Shaping a minibinder against a RidA family protein

The starting design is a 73-residue minibinder that lays its β-strands across a mostly helical surface of its target, a RidA family protein from an Atribacteria bacterium.

Target sequence: METDLAPKPQGFYSQAVQVDNLIFTSRQLPIVPDSGEFIKGDIKKQTIQVLENIKAILESTGSSLENIIKTTIFIRDISQWKVVNRIYAGYFKKGIPPARSVIAAADIHNGANIEMEVIAYLK

Starting binder sequence: EIEYTILDVVIDEEDDDQPAKLTLEDEDGNEYSLFVFSDGDAYLVDSASGIIRDATSDFDPDDTSPTGKVKVN

The predicted pose of the binder on its target:
């Protein structure tokens, strides 16, 4: 499964895989879908871009952010969690929020501060 | 400077530091999201493309008009 409205995979993996009515995304990085460039240094912008990339992948399958059942968030500096969480909350304010894991990661590709993957349900 | 119709506003009344998230529509029906942070930072997201840009706006979180409009630069 792949959409041009999210960053193209730059390795041996898929953007997303569907099994039955479940959609599993790869970890999404703060990469601008059009140019393929990383957003540097701005945790707010990085978090928004990661969530928009996930949204684009899910919508290309006929799913949506509302159908997410699990989020896994990788953050390089846990002190930035409050900022990340405040943006995250704006995307999941409606309905029942997904199950969530937050993991402090030592390194993220190209020095990104955040990445995220999700499991969603296809109606 | 473009004027958008506000379709929805998400604000956490218990956390003043949470950014306001506005769902916006232009006159052609295209959808956007605007994030407005308490430090003055704002970001406009084109919902169709996922492209994000830095922005400024006249959004006032104390103005609770549900049918209001916002100007974004």
């Amino acid at each position: 499964m792949e959409t041009d409205l999210a960053p193209k995979p730059q390795g041996f993996y898929s953007q997303a895989v569907q099994v039955d009515n479940l959609i599993f995304t790869s970890r999404q990085l703060p990469i601008v879908p059009d140019s393929g460039e990383f957003i540097k240094g701005d945790i707010k912008k990085q978090t928004i871009q990661v969530l928009e990339n996930i949204k684009a992948i899910l919508e290309s399958t006929g799913s949506s952010l509302e159908n997410i059942i699990k989020t896994t968030i990788f953050i390089r500096d846990i002190s930035q969690w409050k900022v990340v969480n405040r943006i995250y909350a704006g995307y999941f304010k409606k309905g029942i929020p997904p199950a969530r894991s937050v993991i402090a990661a030592a390194d993220i590709h190209n020095g990104a501060n955040i990445e995220m993957e999700v499991i969603a349900y296809l109606k | 400077e473009i004027e958008y119709t506000i379709l929805d506003v998400v604000i956490d009344e218990e956390d003043d530091d949470q950014p306001a998230k506005l769902t916006l529509e232009d006159e052609d029906g295209n959808e956007y999201s605007l994030f407005v942070f308490s430090d003055g930072d704002a970001y406009l997201v084109d919902s169709a493309s996922g492209i994000i840009r830095d922005a400024t706006s006249d959004f006032d979180p104390d103005d609770t008009s549900p049918t209001g409009k916002v100007k974004v630069n």

The binder's Phe35 rests on target Ile48 and Tyr91, and its Phe37 on target Lys44 and Ile87. Binder Tyr43 and Ile52 cover target Lys45 and Ile48, while binder aspartates pair with target Lys44, Lys45 and Arg86. All structures and outcomes here are computed predictions, untested by experiment. Each variant makes substitutions in the parent, the best binder so far.

1. What does Phe35→Tyr + Ser47→Tyr do to the starting design? It is predicted to be very harmful. In the parent, Phe35 on strand 3 meets target Ile48 and Tyr91, and loop residue Ser47 grazes target Lys55. The variant cannot be placed reliably on the target, so its contacts are unknown. The added hydroxyl, the bulkier loop or both may fit poorly.

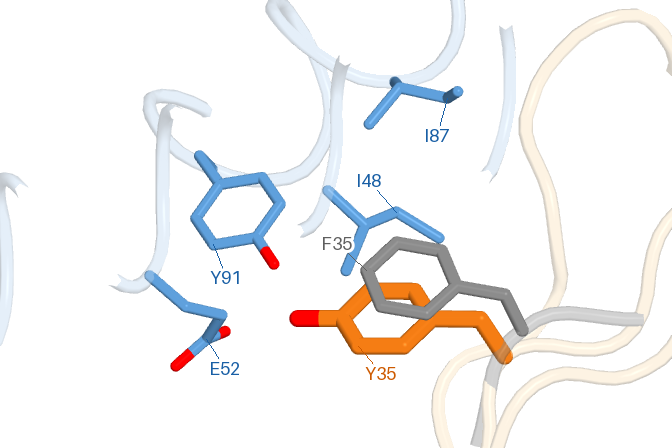
Phe35→Tyr near target Ile48, Ile87 and Tyr91, with the old side chain gray, the new one orange and target residues blue. In every panel, a dashed line is a polar contact in that particular model; only those that persist from model to model count as bonds in the text.

2. How does Pro19→Val + Pro61→Lys fare? The pair is predicted to be helpful and becomes the parent. Val19 on strand 2 lies against target Arg86, as proline does, while loop position 61 makes no lasting contact either way. Binder Asp15, Asp17 and Gln18 give up contacts with that arginine, but strand 1 engages: Val10 reaches target Gly90, Ile11 makes a backbone hydrogen bond to target Lys93, and Asp12 meets target Arg86. Valine suits a strand better than proline, which may explain the shift, though neither substitution is tested alone.

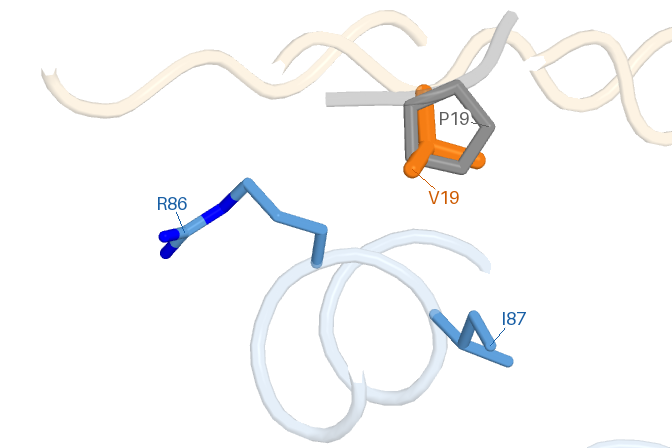
Pro19→Val beside target Arg86 and Ile87.

3. What follows from Glu14→Lys + Asp39→Asn? This variant is predicted to be strongly harmful. Glu14 on strand 1 forms a salt bridge with target Arg86, whereas lysine finds no steady partner. In a loop, Asp39 pairs with target Lys44, which asparagine only brushes. Removing two acids and adding a base probably makes a poor match for this positively charged surface.

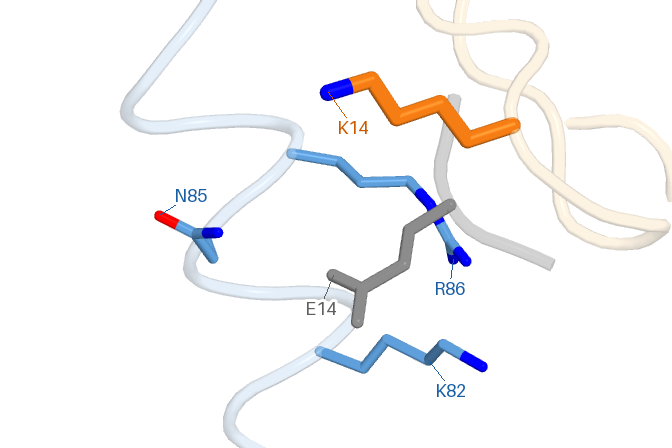
Glu14→Lys near target Lys82, Asn85 and Arg86.

4. How does Glu13→Asp + Phe35→Ala compare with the parent? It is predicted to be very harmful, and no dependable bound arrangement emerges. The parent's Glu13, on strand 1, only skims target Arg86, while Phe35 covers target Ile48 and Tyr91. Losing the ring from that hydrophobic patch seems the likelier cause, although the two effects cannot be separated.

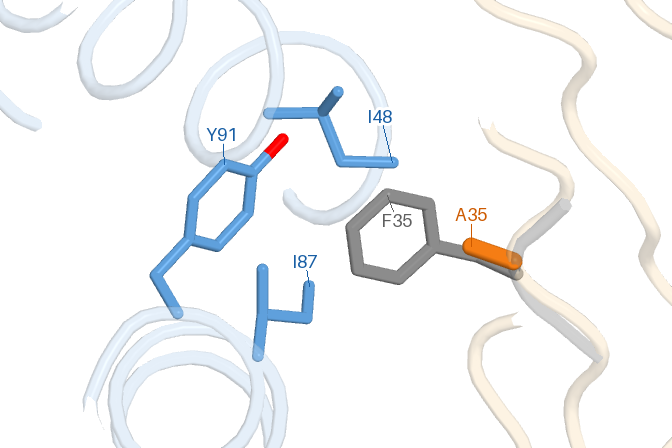
Phe35→Ala facing target Ile48, Ile87 and Tyr91.

5. What about Glu14→Gln + Phe37→Leu? The combination is predicted to be severely harmful, leaving the binder's placement uncertain. Glutamine lacks the charge with which Glu14 pairs with target Arg86. Leucine remains hydrophobic, but may not fill the space that Phe37, on strand 3, occupies against target Lys44, Val83 and Ile87.

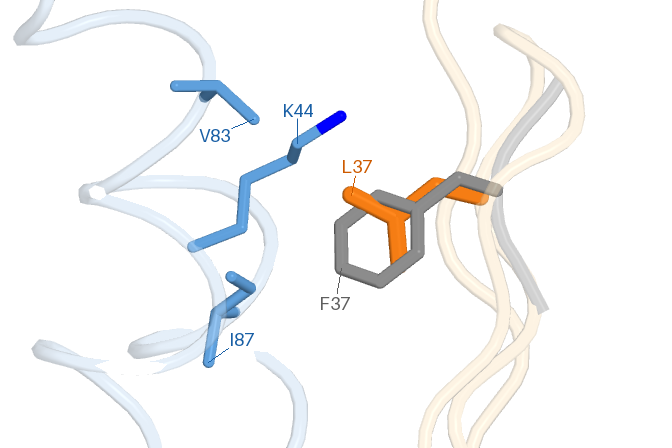
Phe37→Leu among target Lys44, Val83 and Ile87.

6. What is the effect of Ile11→Val + Val19→Leu? It is predicted to be harmless, about level with the parent, which stays. Leu19 keeps the contact with target Arg86 and extends to target Ile87, while position 11 loses its backbone hydrogen bond to target Lys93. The extra packing may offset a looser strand 1.

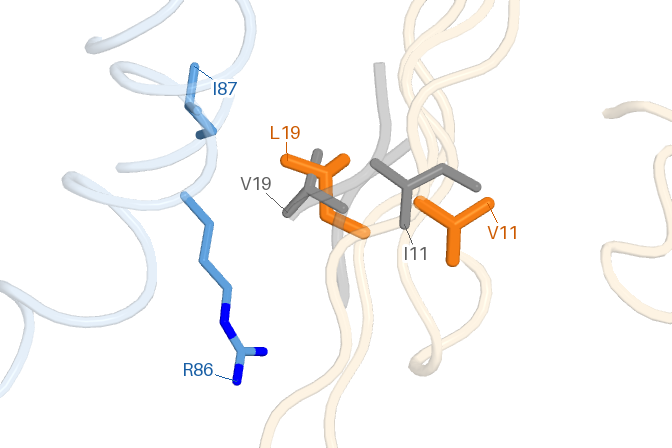
Val19→Leu + Ile11→Val, shown with target Arg86 and Ile87.

7. Where does Asp8→Leu + Phe35→His lead? The result is predicted to be very harmful. Leucine on strand 1 gives up Asp8's salt bridge to target Lys94, and neighboring binder residues lose contacts too. His35 still lies against target Ile48 and Tyr91, but its smaller, more polar ring may suit them less well than phenylalanine.

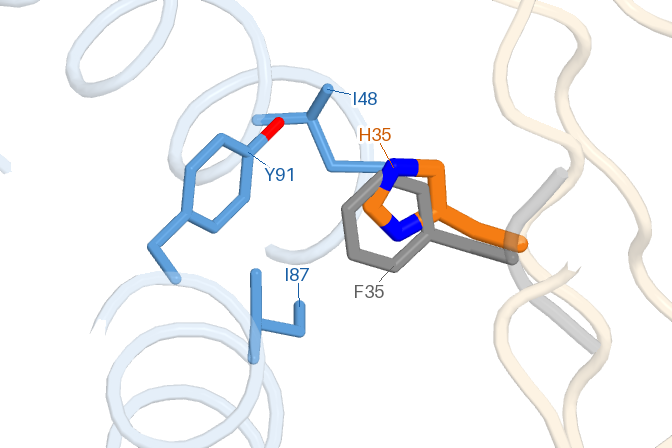
Phe35→His beside target Ile48, Ile87 and Tyr91.

8. What happens with Asp12→Gly + Val19→Tyr? Together they are predicted to be harmful. Asp12 packs against target Arg86 and Ala89 and forms salt bridges with target Arg86 and Lys93. Glycine keeps none of this, and its flexibility may loosen strand 1, where positions 8, 10 and 11 also shed contacts. Tyr19 adds target Ile87 to its contacts, apparently without compensating.

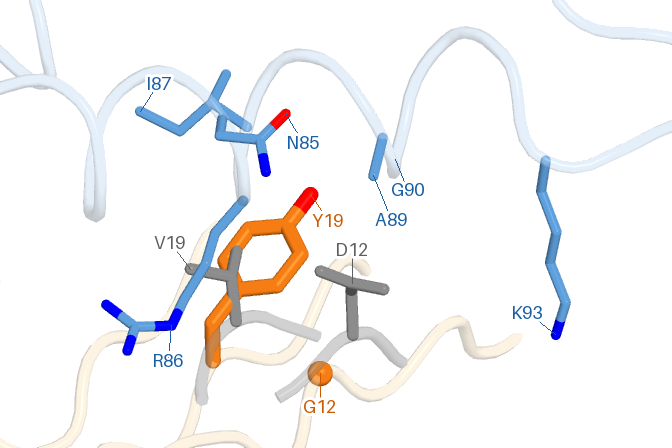
Asp12→Gly + Val19→Tyr near target Arg86, Ile87, Ala89 and Lys93.

9. How does the binder take Val19→Met + Phe35→Tyr? This pair is predicted to be harmful. Met19 reaches target Ile87 as well as Arg86, and Tyr35 keeps the ring's packing while adding a hydrogen bond to target Tyr91. Strand 1, however, loses contacts with target Gly90, Lys93 and Lys94. Variant 6 tolerates similar losses, so contacts alone do not explain the decline.

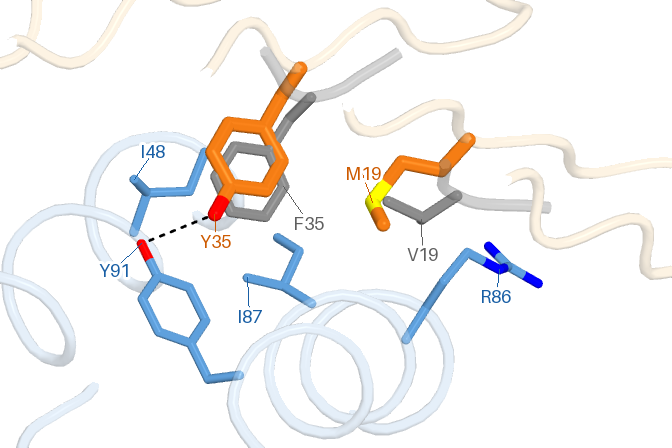
Phe35→Tyr + Val19→Met with target Ile48, Arg86, Ile87 and Tyr91.

10. What comes of Phe35→Trp + Phe37→Tyr? Enlarging both rings is predicted to be very harmful, and no trustworthy complex results. The parent's two phenylalanines sit side by side on strand 3, over a patch that includes target Ile48, Val83, Ile87 and Tyr91. That patch may not accommodate the combined extra bulk and polarity.

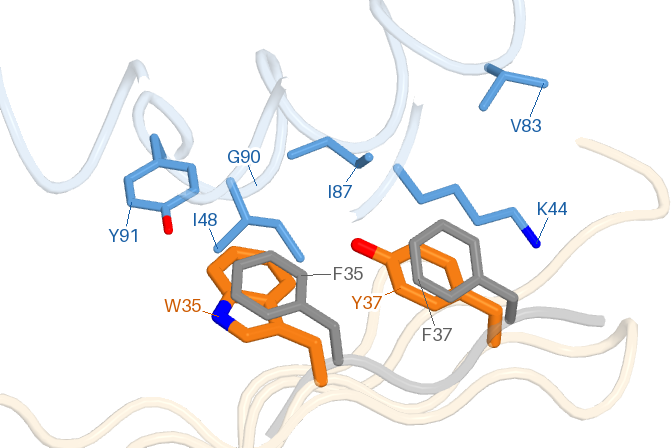
Phe35→Trp + Phe37→Tyr facing target Lys44, Ile48, Val83, Ile87 and Tyr91.

11. What does Gln18→Trp + Ser57→Thr do? It is predicted to be very helpful, and this variant becomes the parent. Gln18 on strand 2 has no steady target contact, and tryptophan only grazes target Arg86. Loop position 57 has no lasting partner before or after. Elsewhere, Asp17 settles against target Arg86 and Asp54 pairs with target Lys45, while Asp15 loses a salt bridge to target Lys82. The binder may seat better, but these modest changes hardly explain so large a gain.

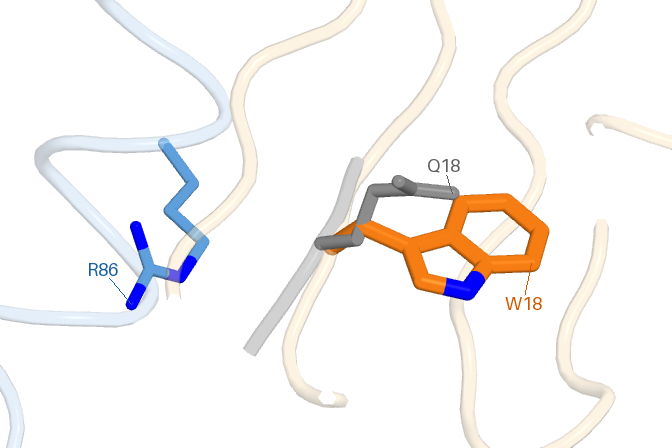
Gln18→Trp beside target Arg86.

12. How does Val10→Met + Lys21→Tyr fare? The variant is predicted to be harmful. Val10 touches target Lys93 and Lys94, but methionine keeps only the former. On strand 2, Lys21 lies along target Gly90 and Tyr91; tyrosine trades the latter for packing and a hydrogen bond to the backbone of target Arg86. That bond may not repay the lost packing and the disturbance to strand 1.

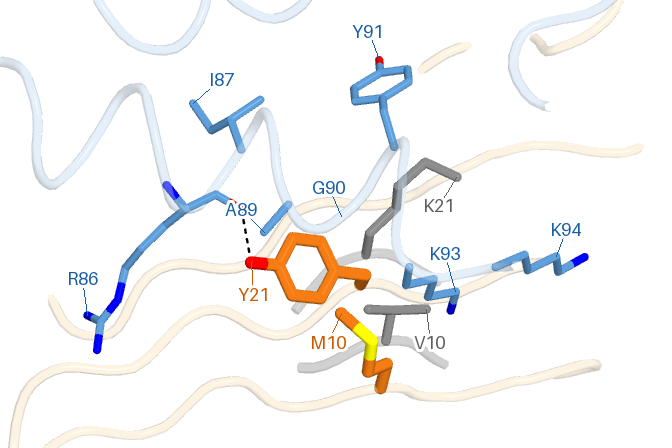
Lys21→Tyr + Val10→Met near target Arg86, Gly90, Tyr91, Lys93 and Lys94.

13. And Phe37→Trp + Asp54→Ser? These substitutions are predicted to be harmful. Trp37 retains phenylalanine's contacts with target Lys44 and Ile87, while serine on strand 5 drops the salt bridge to target Lys45. Binder Asp12 also loses contacts with target Ala89 and Lys93. The larger ring may shift the binder, or the vacated contact at 54 may matter.

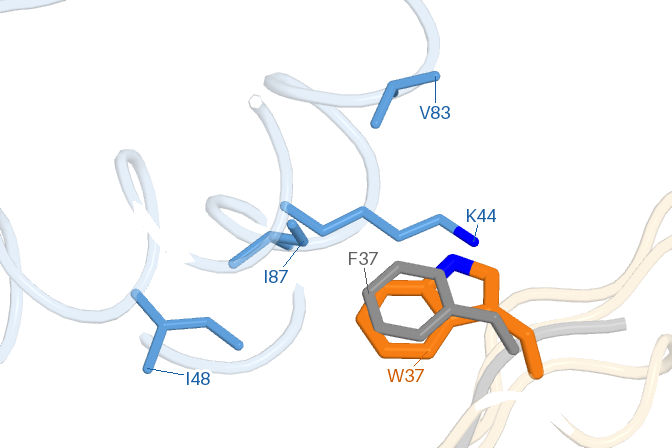
Phe37→Trp among target Lys44, Ile48, Val83 and Ile87.

14. What is the outcome of Asp12→Ala + Asp54→Tyr? It is predicted to be harmless but brings no gain, so the parent is kept. Ala12 still touches target Arg86, though both of the aspartate's salt bridges are gone. Tyr54 replaces the salt bridge to target Lys45 with packing against it and a hydrogen bond to target Asp42. Unlike the earlier glycine and serine, both replacements stay in contact, which may be why they are tolerated.

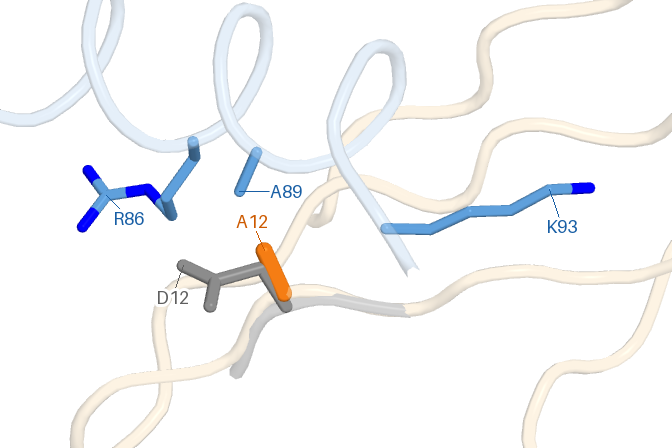
Asp12→Ala near target Arg86, Ala89 and Lys93.

15. What does Val45→Arg + Ser47→Tyr bring? The pair is predicted to be strongly harmful. On strand 4, Arg45 keeps valine's contact with target Glu52 and adds a salt bridge, while position 47 shifts its light touch from target Lys55 to Glu59. However, Phe35 loses target Ile87, and Gly50 loses its backbone hydrogen bond to target Gln49. The added bulk may lift the sheet away from the helices.

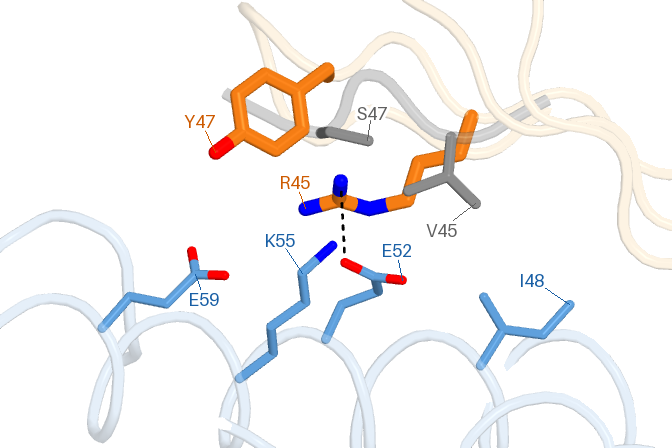
Val45→Arg + Ser47→Tyr with target Ile48, Glu52, Lys55 and Glu59.

16. How does Ile11→Leu + Val45→Leu compare? Though chemically conservative, it is predicted to be very harmful. Leu11 preserves the backbone hydrogen bond to target Lys93, and Leu45 still meets target Glu52. Val10 loses target Lys94, and Phe35 again loses target Ile87. This hints that position 45 has little spare room, but the contacts do not fully explain the size of the drop.

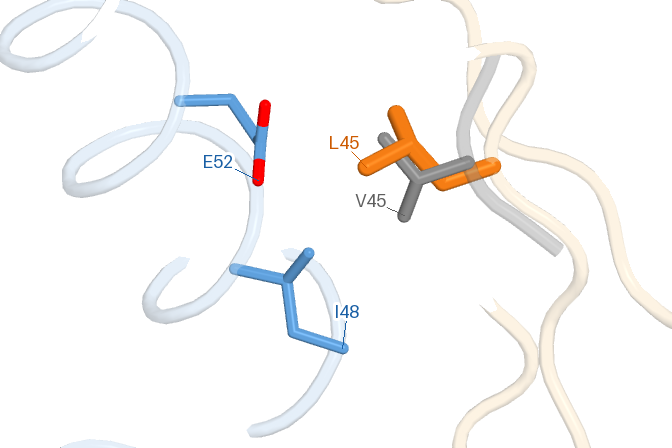
Val45→Leu beside target Ile48 and Glu52.

The best design is variant 11, carrying Gln18→Trp + Pro19→Val + Ser57→Thr + Pro61→Lys. Its interface is modelled with confidence and predicted to be far better than the starting one.

Final binder sequence: EIEYTILDVVIDEEDDDWVAKLTLEDEDGNEYSLFVFSDGDAYLVDSASGIIRDATTDFDKDDTSPTGKVKVN

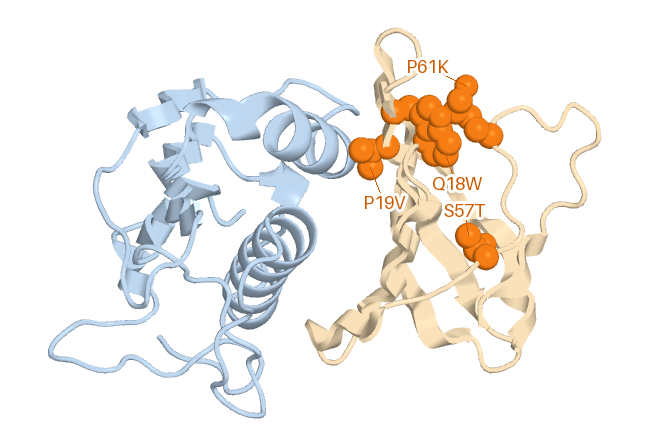
The final complex, with the target pale blue, the binder pale orange and side chains that differ from the start as orange spheres.

For this target, the predictions favor a hydrophobic center edged with acids, although paired substitutions leave each position's role an inference. Phenylalanines at binder positions 35 and 37 cover target Ile48, Ile87 and Tyr91, and every variant that changes either does worse. Binder Tyr43 and Ile52, never varied, extend this packing. Around it, binder Asp8 pairs with target Lys94, binder Glu14 and Asp17 with target Arg86, and binder Asp39 and Asp41 with target Lys44. Binder positions 12 and 54 appear able to do without charge if they keep contact.

The predictions also favor Val19 and Trp18 on the binder's second strand, introduced alongside Lys61 and Thr57 respectively, and favor keeping Val10, Lys21 and a compact Val45. They argue against resizing the central rings or making them more polar, adding bulk at 45 and 47, and removing the acids at 14 and 39 together.